# Editing a minibinder against a Nitrosomonas DUF4224 protein

The target is a DUF4224 domain-containing protein from Nitrosomonas.

Target sequence: MSIFLTKEELFEMTERQIPSKQIEWLINRGYKYDVTAGGKVLVLRDYVKMRFGMPVDDKQFNKTEPDFSSL

Starting binder sequence: SSEELSQELQFMLDTFQDHMNEMEDEIENKGKPDDNKMKFLKKIRDELLKNLSPEQKEKYKDKFDHFDEVEEKYKAAKARLEKAQ

Backbone model:
Amino acid sequence: MSIFLTKEELFEMTERQIPSKQIEWLINRGYKYDVTAGGKVLVLRDYVKMRFGMPVDDKQFNKTEPDFSSL
Amino acid sequence: SSEELSQELQFMLDTFQDHMNEMEDEIENKGKPDDNKMKFLKKIRDELLKNLSPEQKEKYKDKFDHFDEVEEKYKAAKARLEKAQ
Repeated sequence: MSIFLTKEELFEMTERQIPSKQIEWLINRGYKYDVTAGGKVLVLRDYVKMRFGMPVDDKQFNKTEPDFSSL
Repeated sequence: SSEELSQELQFMLDTFQDHMNEMEDEIENKGKPDDNKMKFLKKIRDELLKNLSPEQKEKYKDKFDHFDEVEEKYKAAKARLEKAQ
């Protein structure tokens, strides 16, 4: 699975279908993004999660396993 | 060494560096290690290591060394906050 938002996820986030409108939306809200030579809009999924205050880790919540830093 | 990075990898490297700088600043100036940002940095590091060639890993070794330093600062800051409870 790609770590970049899909076209569907970009539409759900921006409610825009056209890449130039998606980019305008991203700029206006200060999102970090890039665009490939082929016109693909790049936004990292976990970066968006951080901006929303959502946990980056998978489907998780407080885990009972050993401290992450020890692994 | 190969300088041809995909645009995706270039963007990931830039994002990695930016968030390492932000996290260091937040730890040093606010004393507040951000768990979510650390998880994000680890995920980006792992994806970069999966996709970079051996030559590219060597070329960008300083960024991975920087991540190791940020992780140590994070661990120290977390330990300090937990003992202060």

All structures and binding outcomes here are computational estimates, and none has been measured.

## 1. Asparagine 36 to proline

Changing asparagine 36 to proline appears to impair predicted binding. In the binder's second helix, Asn36 hydrogen bonds to the backbone of target Met54 and Val56 and rests against Pro55 and Val56. Proline cannot donate those bonds and only grazes target Met50, while binder Lys39 also loses Val56. The starting design remains the baseline, the best design so far.

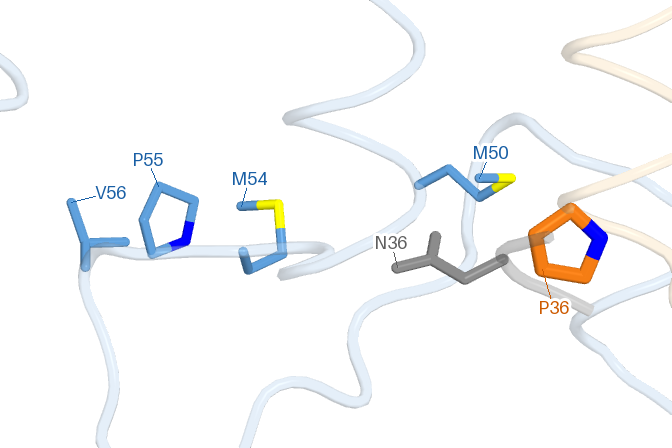
Asparagine 36 to proline, with the old side chain in gray, the new one in orange, and target Met50, Met54, Pro55 and Val56 in blue. The close-ups each come from a single predicted structure, whose polar contacts are dashed; some don't hold up in repeat predictions, and the text doesn't count them.

## 2. Edits at 8, 12 and 40

For the mutant combining glutamate 8 to aspartate, methionine 12 to isoleucine and phenylalanine 40 to valine, predicted affinity falls sharply. No reliable complex emerges. In the baseline, Glu8 and Met12 share target Phe4, while Phe40 spans target Leu44, Asp46, Tyr47, Met50 and Val56. Valine may leave that patch underfilled, but the edits' effects cannot be separated.

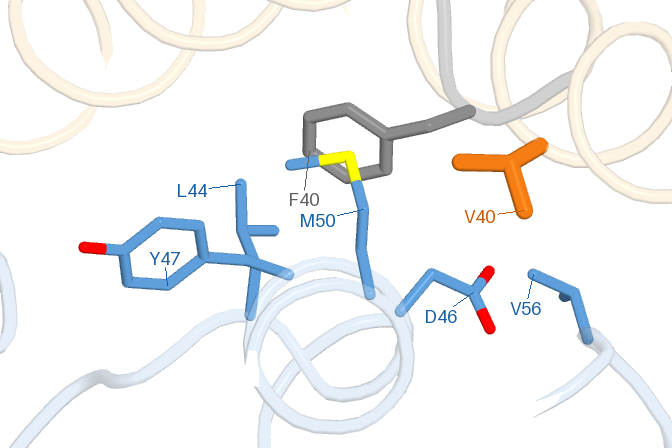
Phenylalanine 40 to valine, with target Leu44, Asp46, Tyr47, Met50 and Val56.

## 3. Glutamate 47 to lysine

It seems that glutamate 47 to lysine is unfavorable to predicted binding. Either side chain reaches from the second helix to target Ile3, and binder Met12 even gains target Met1. The contacts do not explain the decline, though the reversed charge may matter.

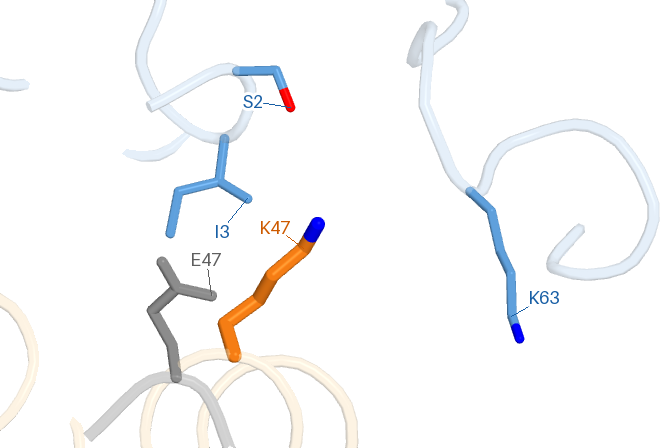
Glutamate 47 to lysine, with target Ser2, Ile3 and Lys63.

## 4. Edits at 8, 15 and 43

With glutamate 8 to leucine, threonine 15 to valine and lysine 43 to serine present, the binder's hold is expected to loosen greatly. Its placement becomes uncertain. Serine cannot keep Lys43's salt bridge to target Asp46, a plausible cost, but the other edits also alter side chains lying against target Phe4, Leu42, Lys32 and Leu44.

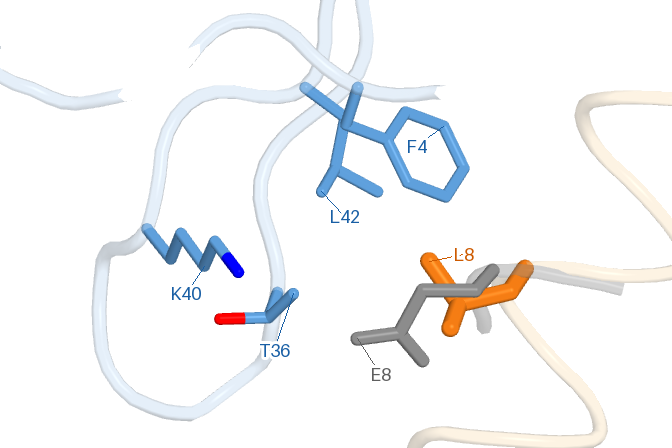
Glutamate 8 to leucine, with target Phe4, Thr36, Lys40 and Leu42.

## 5. Glutamate 8 to tyrosine

Glutamate 8 to tyrosine appears to impair modelled binding severely. Glu8, in the first helix, lies against target Phe4 and Leu42, whereas the mutant has no dependable bound arrangement. Those hydrophobic neighbors might seem to invite a ring, but tyrosine may be too bulky, or the lost charge may matter.

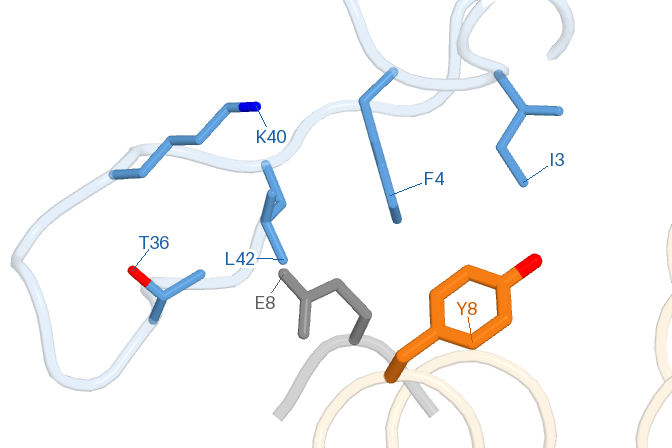
Glutamate 8 to tyrosine, with target Ile3, Phe4, Thr36, Lys40 and Leu42.

## 6. Phenylalanine 11 to arginine

For the phenylalanine 11 to arginine mutant, computed affinity drops far below the baseline. Phe11 projects from the first helix among target Phe4, Lys32, Tyr33, Asp34, Leu42 and Leu44. The mutant cannot be placed with confidence, probably because a flexible, charged side chain is a poor substitute for a ring covering so much nonpolar surface.

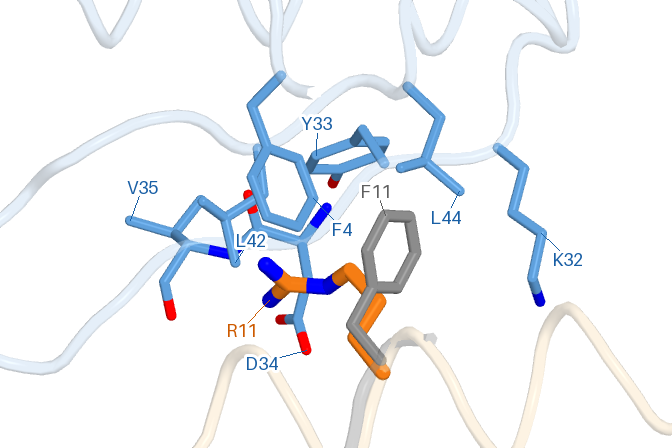
Phenylalanine 11 to arginine, overlaid on the baseline pose, with target residues including Phe4, Tyr33, Leu42 and Leu44.

## 7. Lysine 37 to phenylalanine

Placed in the baseline, lysine 37 to phenylalanine seems unfavorable to predicted binding. Both residues meet target Met50 from the second helix, and binder Lys39 gains a salt bridge to target Asp57. The ring finds no new partner, but nothing in these contacts accounts for the setback.

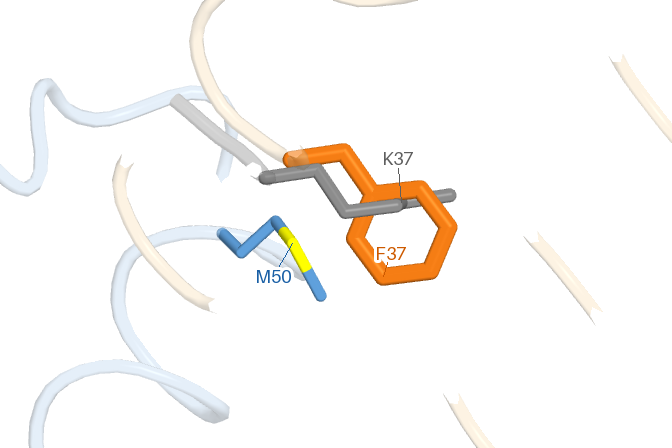
Lysine 37 to phenylalanine, beside target Met50.

## 8. Edits at 8, 11 and 14

Once glutamate 8 to arginine, phenylalanine 11 to tyrosine and aspartate 14 to glutamate are present, the predicted hold loosens drastically. These first-helix edits yield no trustworthy complex. Asp14 has no stable target partner, so suspicion falls on the reversed charge at 8 and the added hydroxyl at 11, both beside target Phe4 and Leu42.

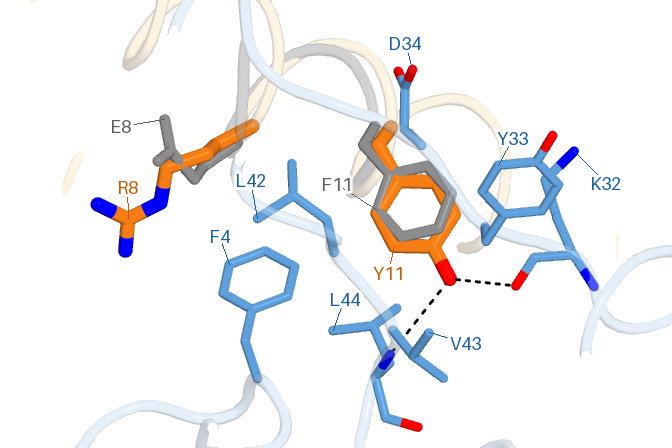
Phenylalanine 11 to tyrosine and glutamate 8 to arginine, with target residues including Phe4, Lys32, Leu42 and Leu44.

## 9. Lysine 39 to glutamate

Lysine 39 to glutamate appears to weaken predicted binding greatly. Lys39, in the second helix, leans on target Val56, and the mutant's contacts cannot be read reliably. The next target residues are Asp57 and Asp58, so repulsion between negative charges is a reasonable guess.

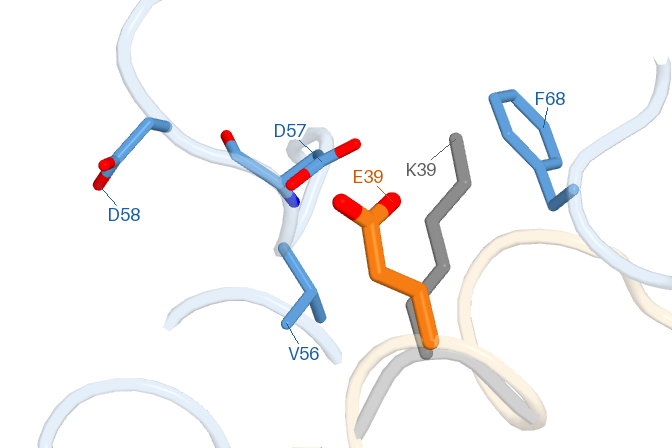
Lysine 39 to glutamate, overlaid on the baseline pose, with target Val56, Asp57, Asp58 and Phe68.

## 10. Asparagine 36 to arginine

For the asparagine 36 to arginine mutant, predicted affinity falls. Arginine merely brushes target Lys49 and Met50, giving up the backbone hydrogen bonds to target Met54 and Val56, and binder Lys39 again loses Val56. Arginine can donate hydrogen bonds, but it may be too long to reproduce these.

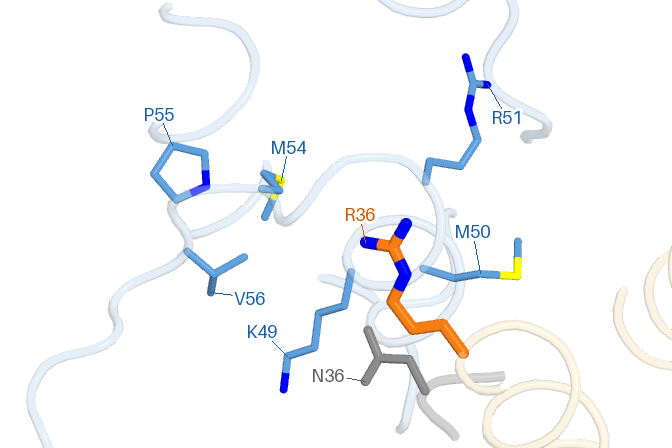
Asparagine 36 to arginine, with target residues including Lys49, Met50, Met54 and Val56.

## 11. Edits at 18, 43 and 47

Together, aspartate 18 to glutamate, lysine 43 to glutamate and glutamate 47 to glutamine seem highly unfavorable to modelled binding. No convincing complex results. In the baseline, Asp18 pairs with target Lys32, Lys43 pairs with target Asp46, and Glu47 touches target Ile3. Setting an acid opposite Asp46 is the likeliest problem, though that edit is not isolated.

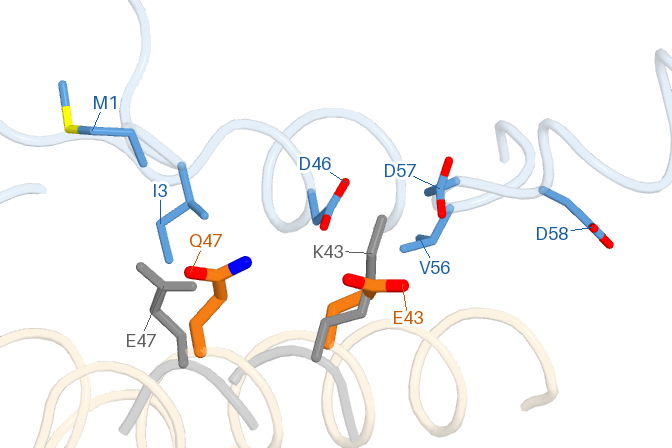
Lysine 43 to glutamate and glutamate 47 to glutamine, with target residues including Ile3, Asp46, Asp57 and Asp58.

## 12. Edits at 8, 11 and 42

With glutamate 8 to aspartate, phenylalanine 11 to tyrosine and lysine 42 to arginine in place, the hold is expected to be far looser. The bound geometry is unresolved. Lys42 makes no lasting target contact, which suggests, without proving, that even conservative edits opposite target Phe4 and Leu42 are costly.

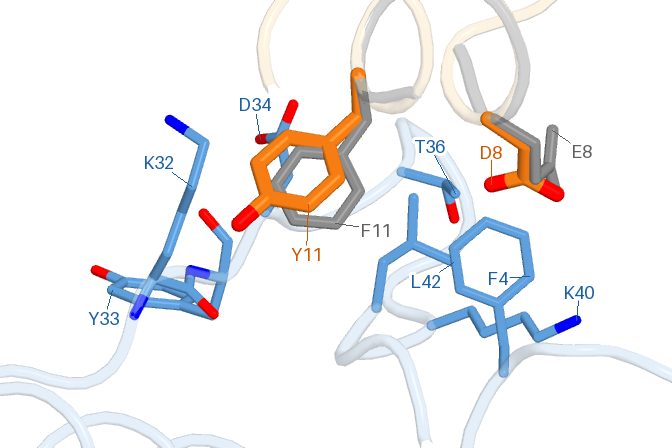
Phenylalanine 11 to tyrosine and glutamate 8 to aspartate, overlaid on the baseline pose, with target residues including Phe4, Tyr33, Lys40 and Leu42.

## 13. Histidine 19 to valine

Histidine 19 to valine appears to improve predicted binding. His19, in the first helix, lies against target Tyr47. Valine meets target Met50 instead, and binder Asp18 now nestles against its salt-bridge partner, target Lys32. A nonpolar side chain probably suits this hydrophobic patch better than a polar ring. This mutant becomes the baseline.

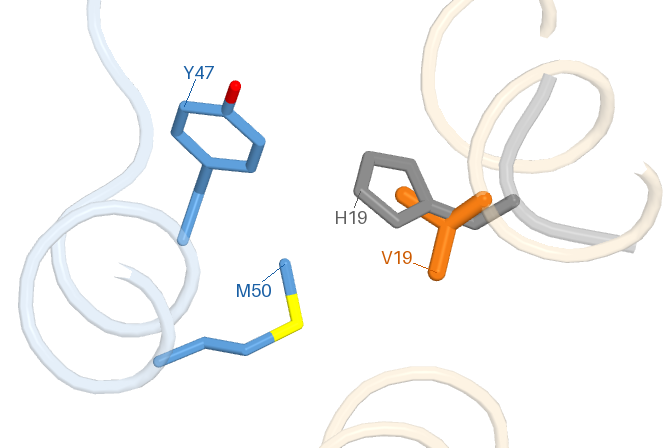
Histidine 19 to valine, with target Tyr47 and Met50.

## 14. Lysine 43 to tyrosine

For the lysine 43 to tyrosine mutant, computed affinity falls below the new baseline. Tyrosine still touches target Asp46, but loses the salt bridge and the hydrogen bond that Lys43 now makes to the target's Asp57 backbone. Binder Thr15, Asn36 and Glu47 also shed contacts. Positive charge seems to matter more here than bulk.

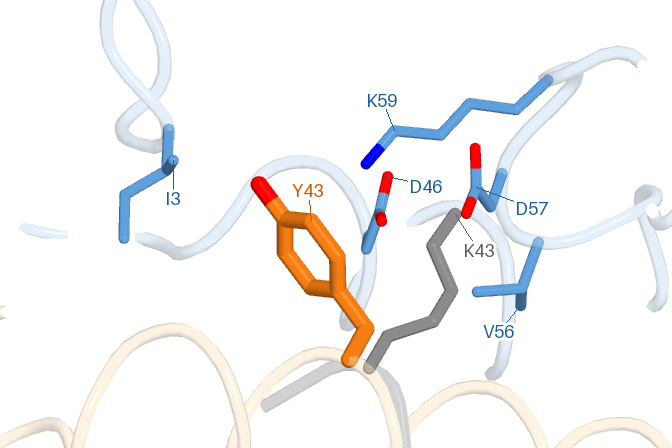
Lysine 43 to tyrosine, with target Ile3, Asp46, Val56, Asp57 and Lys59.

## 15. Valine 19 to methionine

It seems that valine 19 to methionine is roughly inconsequential for predicted binding. Methionine keeps target Met50 and also reaches target Lys32. That lysine gains a salt bridge with binder Glu22 but loses its packing with binder Thr15 and Asp18, so the changes may cancel. The baseline keeps Val19.

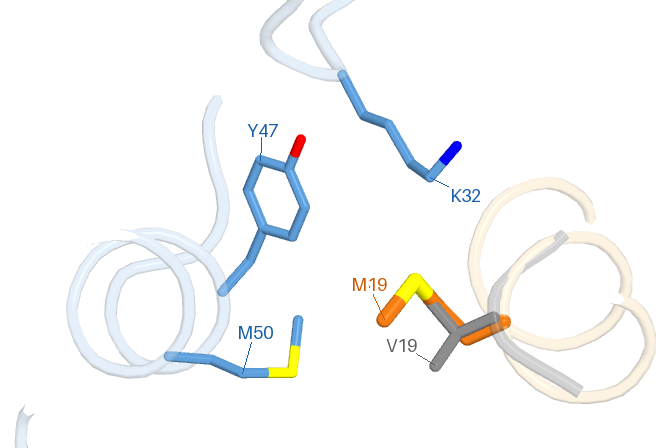
Valine 19 to methionine, with target Lys32, Tyr47 and Met50.

## 16. Glutamate 8 to valine

Provided glutamate 8 to valine is present, the modelled hold loosens. Valine retains target Phe4 but trades Leu42 for Phe68 and Leu71, and binder Asn51 also meets Phe68. Binder Gln7 leaves target Thr36 and Ala37 for a hydrogen bond to Asp34, while binder Met12 loses Phe4. New contacts with the target's tail apparently fail to repay the disturbance.

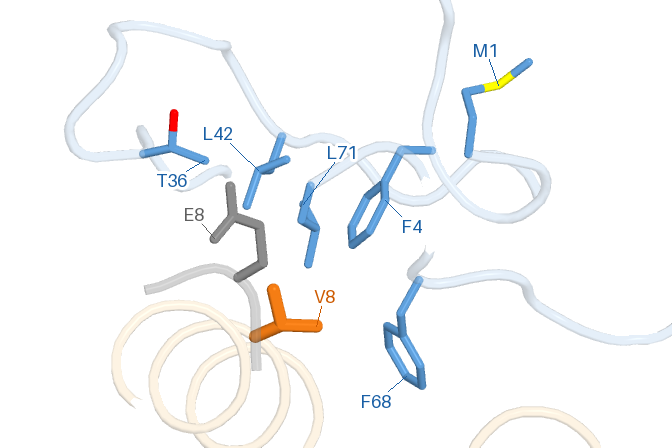
Glutamate 8 to valine, with target residues including Phe4, Leu42, Phe68 and Leu71.

## 17. Asparagine 36 to proline, with Val19

In the current baseline, asparagine 36 to proline appears to improve predicted binding. The backbone hydrogen bonds to target Met54 and Val56 disappear again, but proline now sits properly against target Met50. Binder Glu22 gains a salt bridge to target Lys32 as Thr15 loses touch with it, and binder Phe40 picks up target Leu44.

The same edit is unfavorable in mutant 1, and the backgrounds differ only at position 19. Val19 also touches Met50, so the two residues may cooperate around it. Pro36 joins Val19 in the baseline.

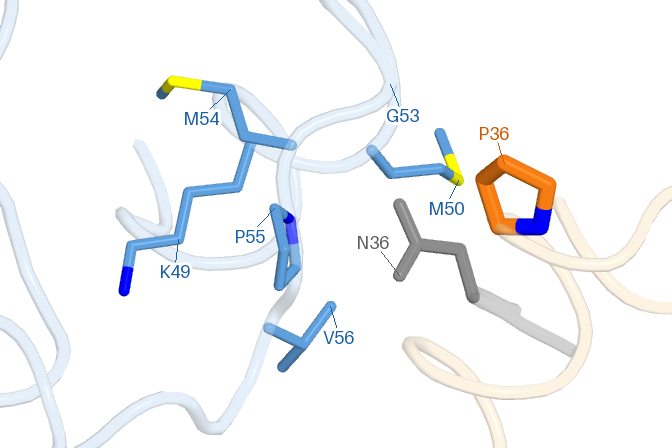
Asparagine 36 to proline, with target residues including Met50, Gly53, Met54 and Val56.

## 18. Edits at 8, 11 and 40

For the mutant carrying glutamate 8 to glutamine, phenylalanine 11 to methionine and phenylalanine 40 to asparagine, predicted affinity plunges. The binder finds no credible placement. Removing the rings that cover target Phe4 and Leu42 on one side and Tyr47 and Met50 on the other likely hollows out the interface, though each edit's share is unknown.

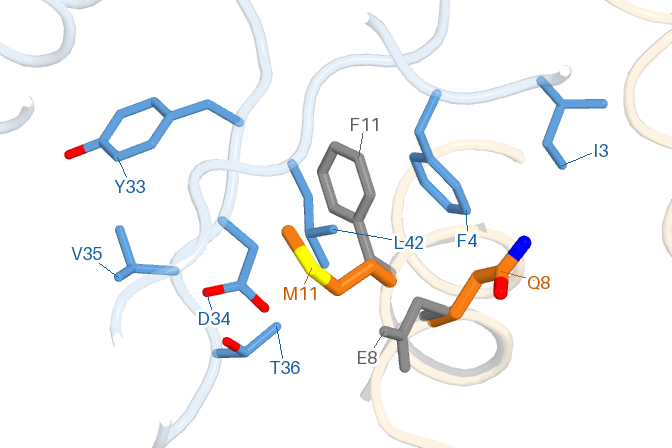
Phenylalanine 11 to methionine and glutamate 8 to glutamine, overlaid on the baseline pose, with target residues including Phe4, Tyr33, Asp34 and Leu42.

## 19. Edits at 3, 34 and 60

It seems that glutamate 3 to valine, aspartate 34 to proline and tyrosine 60 to asparagine are jointly favorable to predicted binding. Binder positions 3, in a loop, and 60, in the third helix, have no consistent target contact before or after. Pro34, also in a loop, just reaches target Met54.

Binder Gln7 swaps its hydrogen bond from the target's Ala37 backbone to target Asp34, and binder Phe40 loses target Leu44. These shifts do not clearly explain the gain, and no single edit can take the credit. All three are kept.

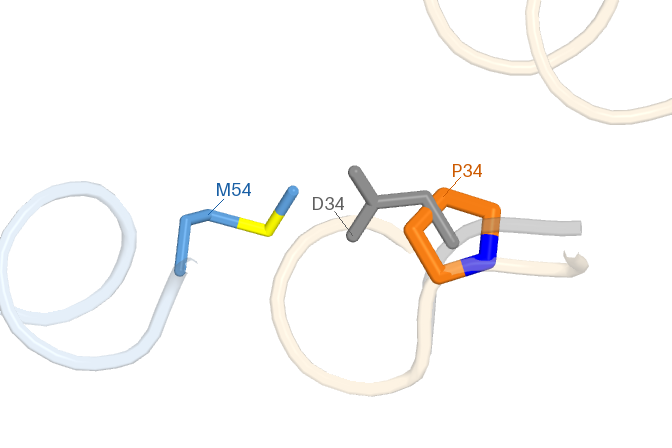
Aspartate 34 to proline, beside target Met54.

## What this target wants

The best design is mutant 19, which carries Val3, Val19, Pro34, Pro36 and Asn60. It is predicted to bind far better than the start, with a confidently modelled interface.

Final binder sequence: SSVELSQELQFMLDTFQDVMNEMEDEIENKGKPPDPKMKFLKKIRDELLKNLSPEQKEKNKDKFDHFDEVEEKYKAAKARLEKAQ

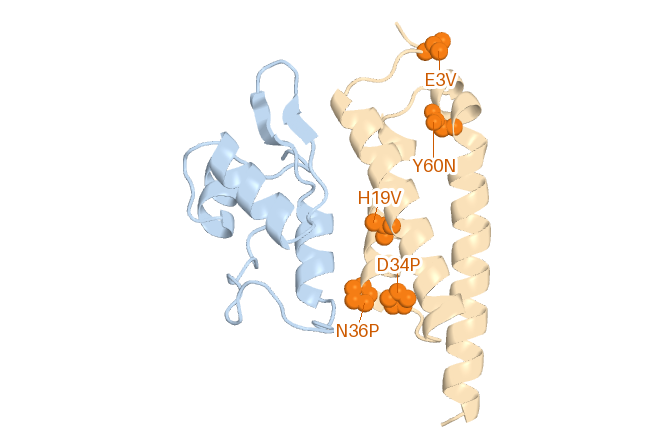
The whole final complex, with the target in pale blue, the binder in pale orange and side chains that differ from the start as orange spheres.

The predictions favor a pair of helices with a phenylalanine on each. Binder Phe11 covers the target surface around Phe4, Leu42 and Leu44, supported by Glu8, Met12 and Thr15, while Gln7 hydrogen bonds to the target strand at Asp34 and Val35. Binder Phe40 covers target Asp46, Tyr47 and Met50, although its importance is inferred from contacts and combined edits.

Around target Met50, the predictions favor nonpolar residues at binder positions 19 and 36. Valine and methionine do about equally well at 19. Proline helps at 36 alongside Val19 but hurts alongside His19, so a rejected edit can deserve another try once its surroundings change.

Around this core, the favored design matches charges, with Lys43 opposite target Asp46, and Asp18 and Glu22 opposite target Lys32. The predictions argue against reversing the charge of binder Lys39 or Glu47, putting arginine at 11 or 36, and replacing Glu8. Nor do they reward bulk for its own sake: the aromatic rings tried at binder positions 8, 37 and 43 all weaken modelled binding.